Client: The target is inositol-phosphate phosphatase from Clavibacter michiganensis: MNTGVPLSLALVGTGFSYDAETRMRQGRVVTDLLGEVRDIRRIGAASLDLCDVAAGRTDACFERGLKPWDHAAGALIAAEAGARVTGTGGGPASAELLIAAHPELARALEERLERPRA

The starting minibinder is: MSIEEKIEEIARVLRGMARELEGKPEYRFAVIILRALGRVLEEMPPEYFYRIIGTILEILERHVPPEIARALIGRIREILRRR

In silico complex, binder last:
Amino acid sequence: MNTGVPLSLALVGTGFSYDAETRMRQGRVVTDLLGEVRDIRRIGAASLDLCDVAAGRTDACFERGLKPWDHAAGALIAAEAGARVTGTGGGPASAELLIAAHPELARALEERLERPRA
Amino acid sequence: MSIEEKIEEIARVLRGMARELEGKPEYRFAVIILRALGRVLEEMPPEYFYRIIGTILEILERHVPPEIARALIGRIREILRRR
């Protein structure tokens, strides 16, 4: 797992819904982030995104709309590799939000994702 | 074999390999993976199995050393073929 990577240099994984309207909303979040991070990666499964964070292939990941068993294995692997794995407000990961990264980067991403769009 | 029996056997194979590799520093990440996959298979409701098995196989392929991944994937596919 990568350490010491600031948000502006982070390679960030995420996923998109099969539902087109949901994907459009997710795309707007990605649009906002593209000005703040190094780049985005999309792999197609939450546990794969989490494993890439754990392996150091990406620096962080976030997703919304996950069902419990979609991320369970990846979340355990990432946590054992030293990631902070949380959800809304730093609480447990859930369908509302999953974030995973080294703790400092995870907090930066949490703050950015929870900032109102204005 | 029932799907529940297949899931149990797959979990045993994954955790058995994790035990074989435990204590070997070059396999530390593989052990983390194999333990996590085994635990999830044991704890999940069986109806989720076909939803996640493809992801499990891809995790093995991408993140476990090739010689170990090939052996495990081969064993898993053999178990899935049983009647």

Consultant: Every structure here, and every gain, loss or neutral effect, is a computational estimate rather than a measurement.

Client: The first variant changes the binder's R to K at position 51 and I to L at position 52, both in helix 3. R51 forms a salt bridge with target D70, and I52 grazes target W69. Does this weaken the interaction?

Consultant: No, the predicted interaction tightens. The bridge goes, but both new residues pack against W69, and binder M44 settles against target P68 and A72. Better enclosure of the tryptophan may explain it, though neither edit can be credited alone. This becomes the template, the best design so far, on which further edits are made.

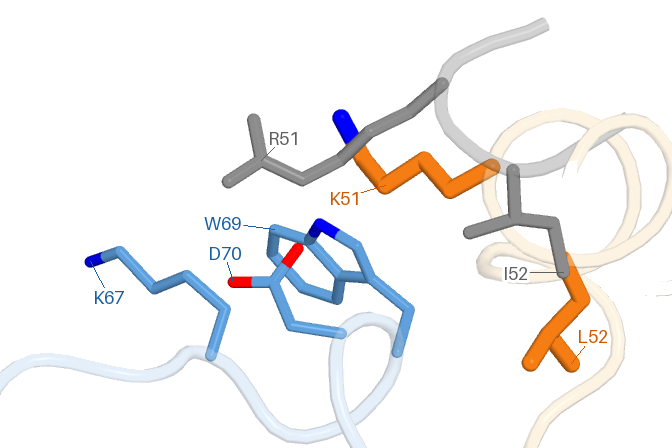
R to K at position 51 and I to L at position 52 near target K67, W69 and D70, with old side chains gray, new ones orange and target residues blue. Dashes in these pictures mark polar contacts in a single prediction; the text follows the consensus of the predictions, so the two can differ.

Client: Binder M44, in a loop, rests on target P68 and A72. Does M to I at position 44 bind more tightly than the template?

Consultant: No, predicted binding is weaker. I44 contacts W69 instead. The shorter, branched side chain probably cannot reach where flexible methionine does.

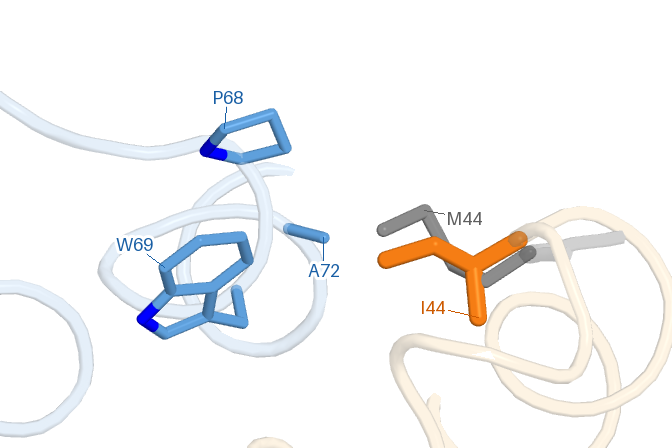
M to I at position 44, with target P68, W69 and A72.

Client: Evaluate L to M at position 37 with E to F at position 58. L37 brushes target A73 and I77; E58 lies against target L48.

Consultant: A worse binder, as modelled. M37 only skims A73, while F58 still meets L48. The contacts change too little to explain the drop.

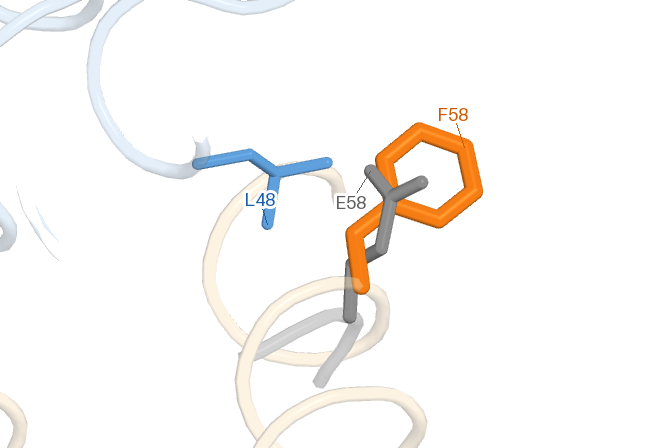
E to F at position 58, with target L48.

Client: Binder R62 also leans on L48. Would R to Q at position 62 make the binder better?

Consultant: Probably not; the prediction looks unchanged. Q62 trades that contact for a backbone hydrogen bond with target R57, apparently an even exchange. The template keeps R62.

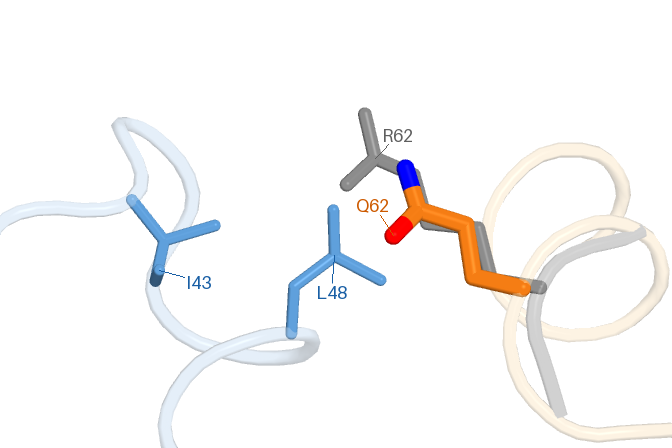
R to Q at position 62, with target I43 and L48.

Client: Would R to E at position 62, reversing the charge beside L48, be a gain or a loss?

Consultant: Neither is predicted. E62 packs on L48 too, suggesting that charge matters little here.

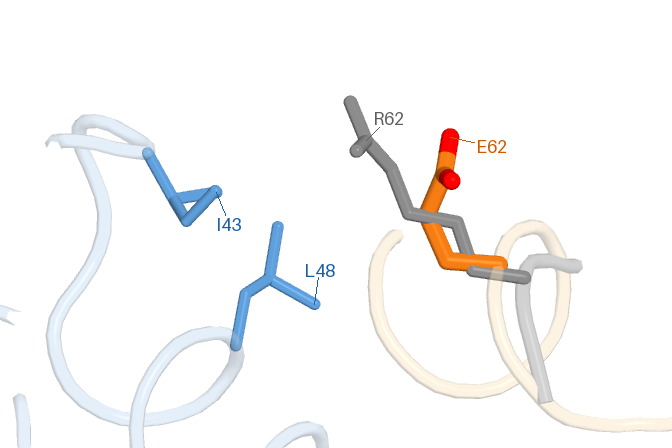
R to E at position 62, with target I43 and L48.

Client: Does E to I at position 58, the binder's other contact with L48, weaken the interaction?

Consultant: No, the modelled interaction is essentially unaffected. I58 keeps the contact, and its greater hydrophobicity seems to add nothing.

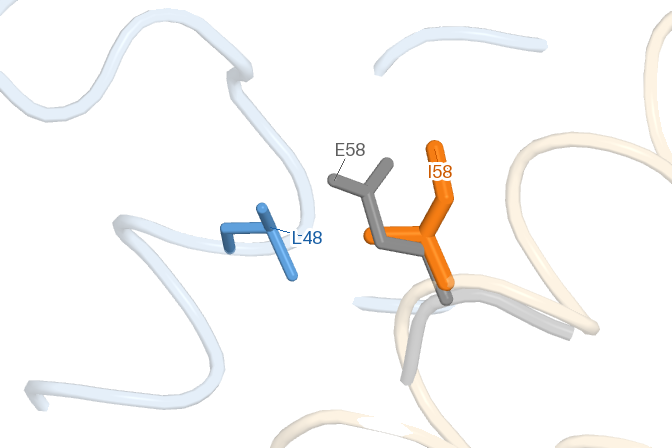
E to I at position 58, with target L48.

Client: Binder L52 sits against target W69. Does L to V at position 52 bind more tightly than the template?

Consultant: No, computed binding is weaker. V52 still touches W69, but binder M44 loses P68 and A72. Leucine's longer reach may help hold this corner together.

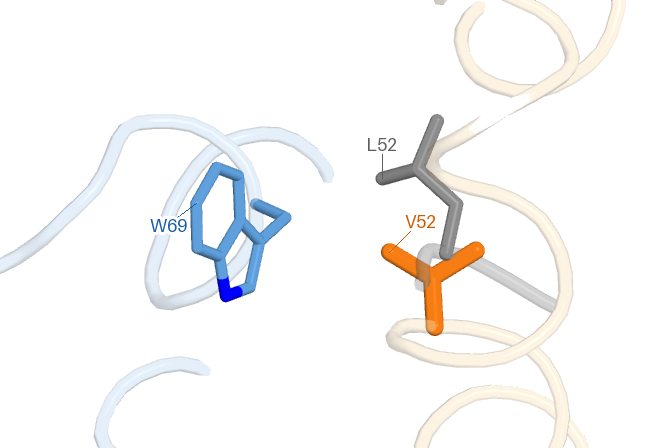
L to V at position 52, with target W69.

Client: Evaluate H to D at position 63, where the histidine packs against target C51.

Consultant: A better binder, by prediction. D63 gives up that packing for a salt bridge with target R57. Pairing a carboxylate with this loop arginine is the likely benefit. D63 joins K51 and L52 in the template.

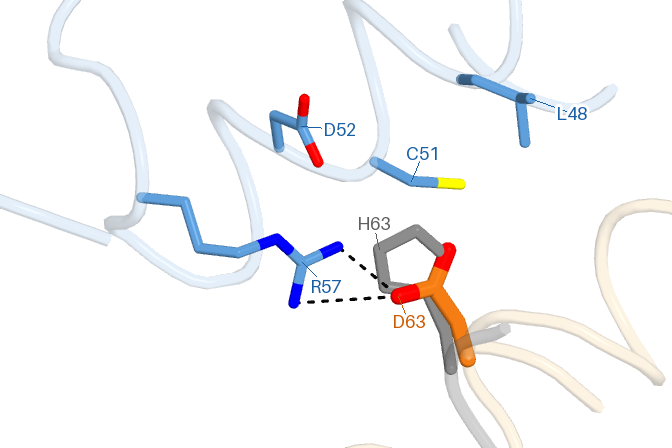
H to D at position 63, with target L48, C51, D52 and R57.

Client: Binder E58 still contacts L48. Would E to W at position 58 make the binder better?

Consultant: Probably not; it looks unchanged in the prediction. W58 reaches target A45 as well as L48, but extra surface here seems to count for little, so E58 stays.

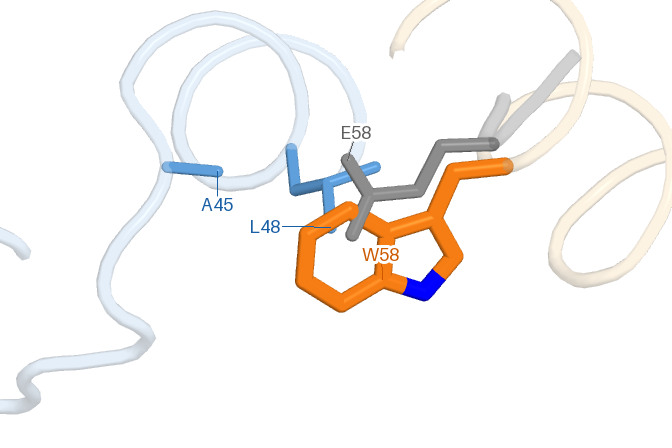
E to W at position 58, with target A45 and L48.

Client: Would A to E at position 36 with L to I at position 52 be a gain or a loss? A36, in helix 2, nestles against target L76 and I77; L52 contacts W69.

Consultant: A large predicted loss. E36 puts a charge against those hydrophobic residues and close to target E80, which should repel it. I52 only grazes W69 and A72, and binder M44 loses A72. Both edits could contribute.

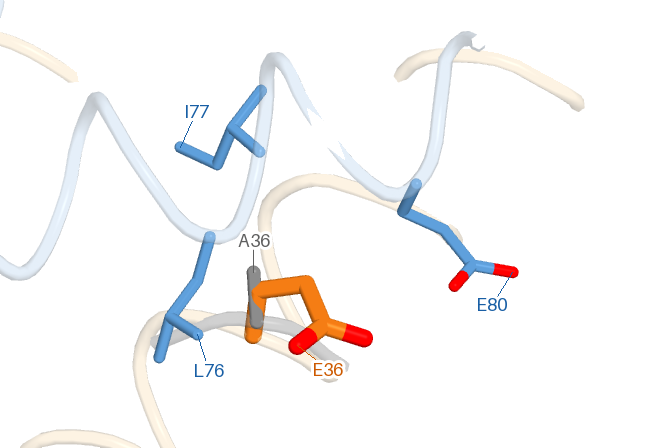
A to E at position 36, with target L76, I77 and E80.

Client: Binder T55 lightly touches target S47 and W69. Does T to M at position 55 weaken the interaction?

Consultant: No, the computed interaction is essentially unaffected. M55 packs against S47 and L48, again suggesting that added contact around L48 earns little. The template keeps T55.

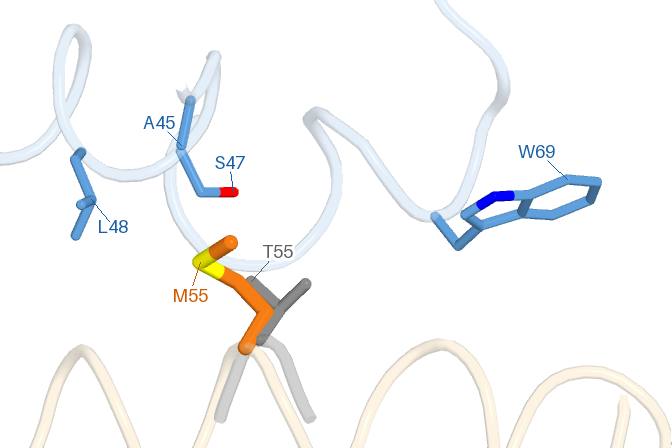
T to M at position 55, with target A45, S47, L48 and W69.

Client: Binder I32 and I59 both contact target I77, and I59 also meets C51. Does I to T at position 32 with I to S at position 59 bind more tightly than the template?

Consultant: No, predicted binding is far weaker, and the binder can no longer be placed reliably on the target. Smaller, polar side chains presumably strip the hydrophobic cover from I77, though their separate effects are unknown.

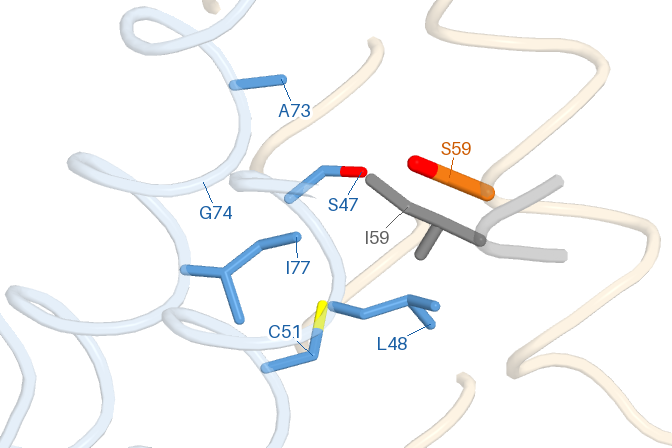
I to S at position 59, with target S47, L48, C51, A73, G74 and I77.

Client: Evaluate I to F at position 59 with R to E at position 62. I59 contacts C51 and I77, and R62 contacts L48.

Consultant: A much worse binder in the model. F59 adds target S47 and A73 to its contacts, E62 stays on L48, and binder M44 loses A72. Since E62 alone is neutral on the earlier template, I suspect the ring is too bulky, although E62 now also neighbours the binder's acidic D63.

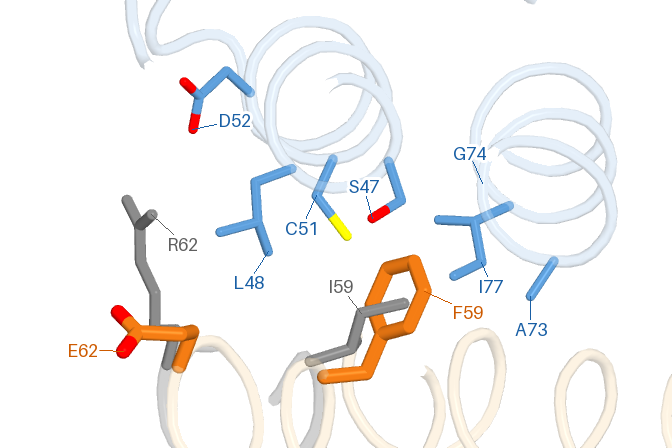
I to F at position 59 and R to E at position 62, with target S47, L48, C51, D52, A73, G74 and I77.

Client: Would R to L at position 39 with K to I at position 51 make the binder better? R39 lies on target L76 and forms a salt bridge with E80; K51 lies on W69.

Consultant: Probably not; the prediction looks far worse. L39 keeps L76 but loses the bridge, I51 stays on W69, and binder M44 shifts from A72 toward W69. Either the lost bridge or that rearrangement could matter.

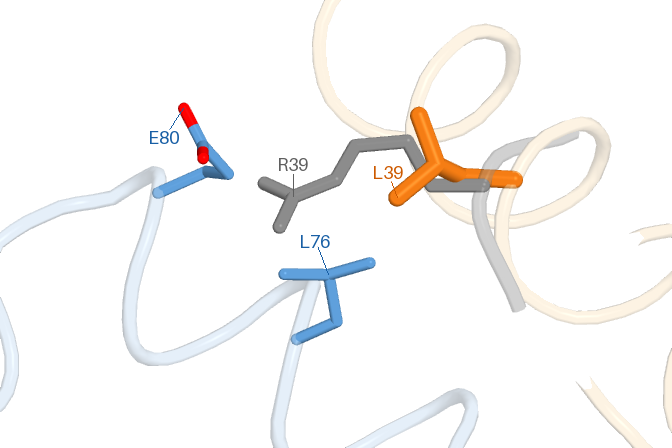
R to L at position 39, with target L76 and E80.

Client: Would R to F at position 39 alone, at that same L76 and E80 contact, be a gain or a loss?

Consultant: Neither, computationally, so R39 stays. F39 keeps L76 without the bridge, while small shifts include binder Y48 reaching target P68. The bridge seems dispensable, which casts suspicion on I51 in the previous variant, although leucine and phenylalanine need not behave alike.

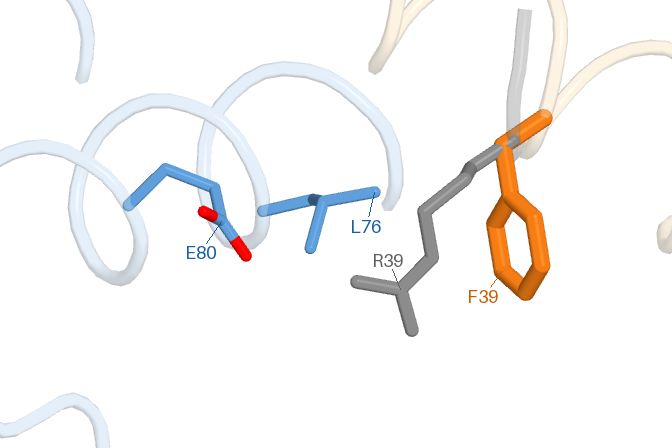
R to F at position 39, with target L76 and E80.

Client: Binder F29 covers target A54, A55 and I77, while E43 has no lasting target contact. Does F to L at position 29 with E to D at position 43 weaken the interaction?

Consultant: No, the predicted interaction is essentially unaffected. L29 loses I77 but keeps both alanines, which may be enough, and D43 makes no stable contact either. Neither edit is kept.

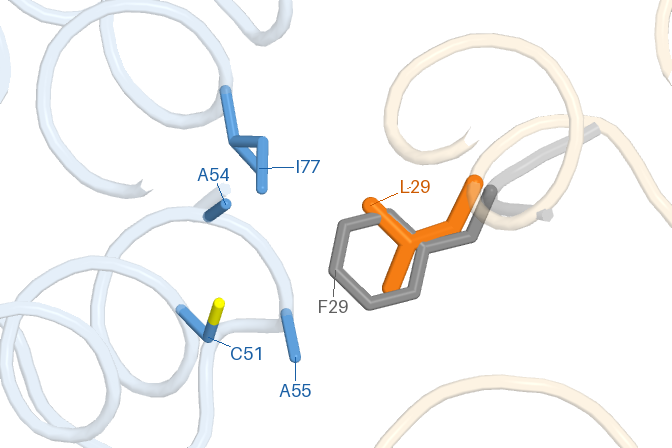
F to L at position 29, with target C51, A54, A55 and I77.

Client: Binder Y48 and K51 both pack against W69. Does Y to Q at position 48 with K to F at position 51 bind more tightly than the template?

Consultant: No, modelled binding is weaker. Both replacements still touch W69, as binder M44 now does, so the contacts alone do not explain it. Tyrosine's ring or lysine's flexibility may fit better.

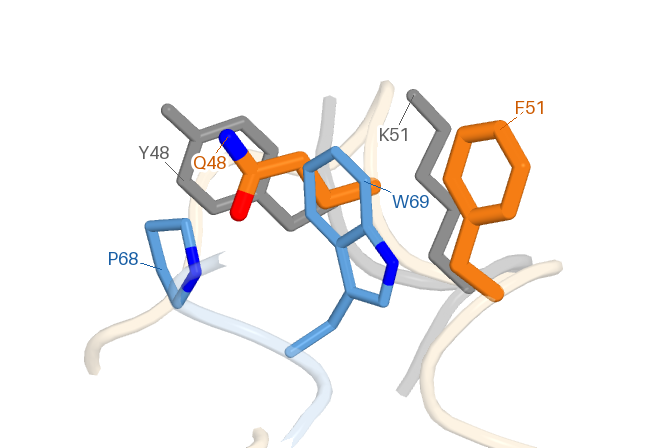
Y to Q at position 48 and K to F at position 51, with target P68 and W69.

Client: Evaluate E to D at position 58 with D to G at position 63. E58 touches L48, and D63 pairs with target R57.

Consultant: A worse binder, as predicted by the model. D58 retains L48, but G63 has no lasting target contact. Given the tolerance at position 58, the lost salt bridge is the likelier cause, though the edits are not separated.

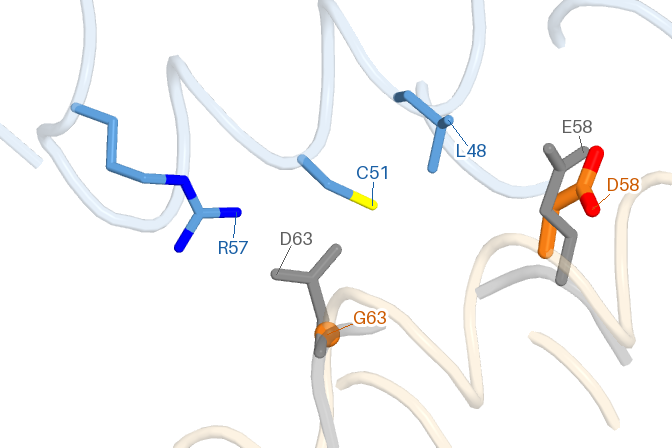
E to D at position 58 and D to G at position 63, with target L48, C51 and R57.

Client: Which design is best overall?

Consultant: The template carrying K51, L52 and D63, which has a confidently modelled interface and is predicted to bind better than the start: MSIEEKIEEIARVLRGMARELEGKPEYRFAVIILRALGRVLEEMPPEYFYKLIGTILEILERDVPPEIARALIGRIREILRRR

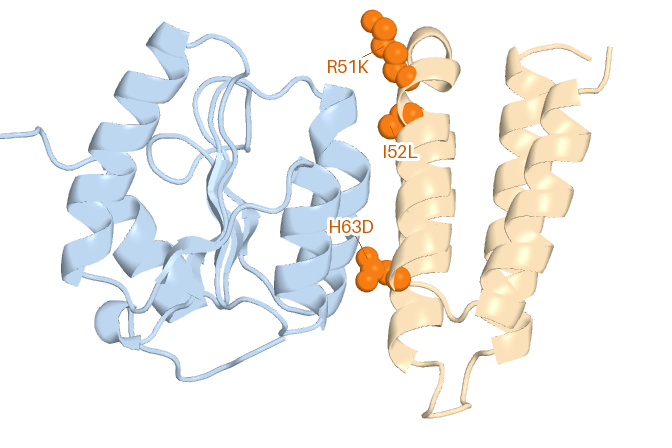
The final complex, with the target pale blue, the binder pale orange and side chains that differ from the start as orange spheres.

Client: What does this target want from a binder?

Consultant: The predictions favor hydrophobic cover over target C51, A54, A55, L76 and I77, supplied by binder F29, I32, I33, A36 and I59, with V40 against target A72, A73 and L76. Around target W69 they favor binder Y48, K51 and L52, with flexible M44 reaching P68 and A72. They also favor aspartate at binder position 63, facing target R57.

Binder positions 55, 58 and 62, near target L48, accept other side chains without predicted gain, as do 29 with leucine and 39 with phenylalanine. The predictions disfavor branching close to the backbone at 44 and 52. On the less certain evidence of paired edits, avoid an acid at 36, small polar residues at 32 and 59, an aromatic ring at 59, hydrophobic replacements at 51 and glycine at 63.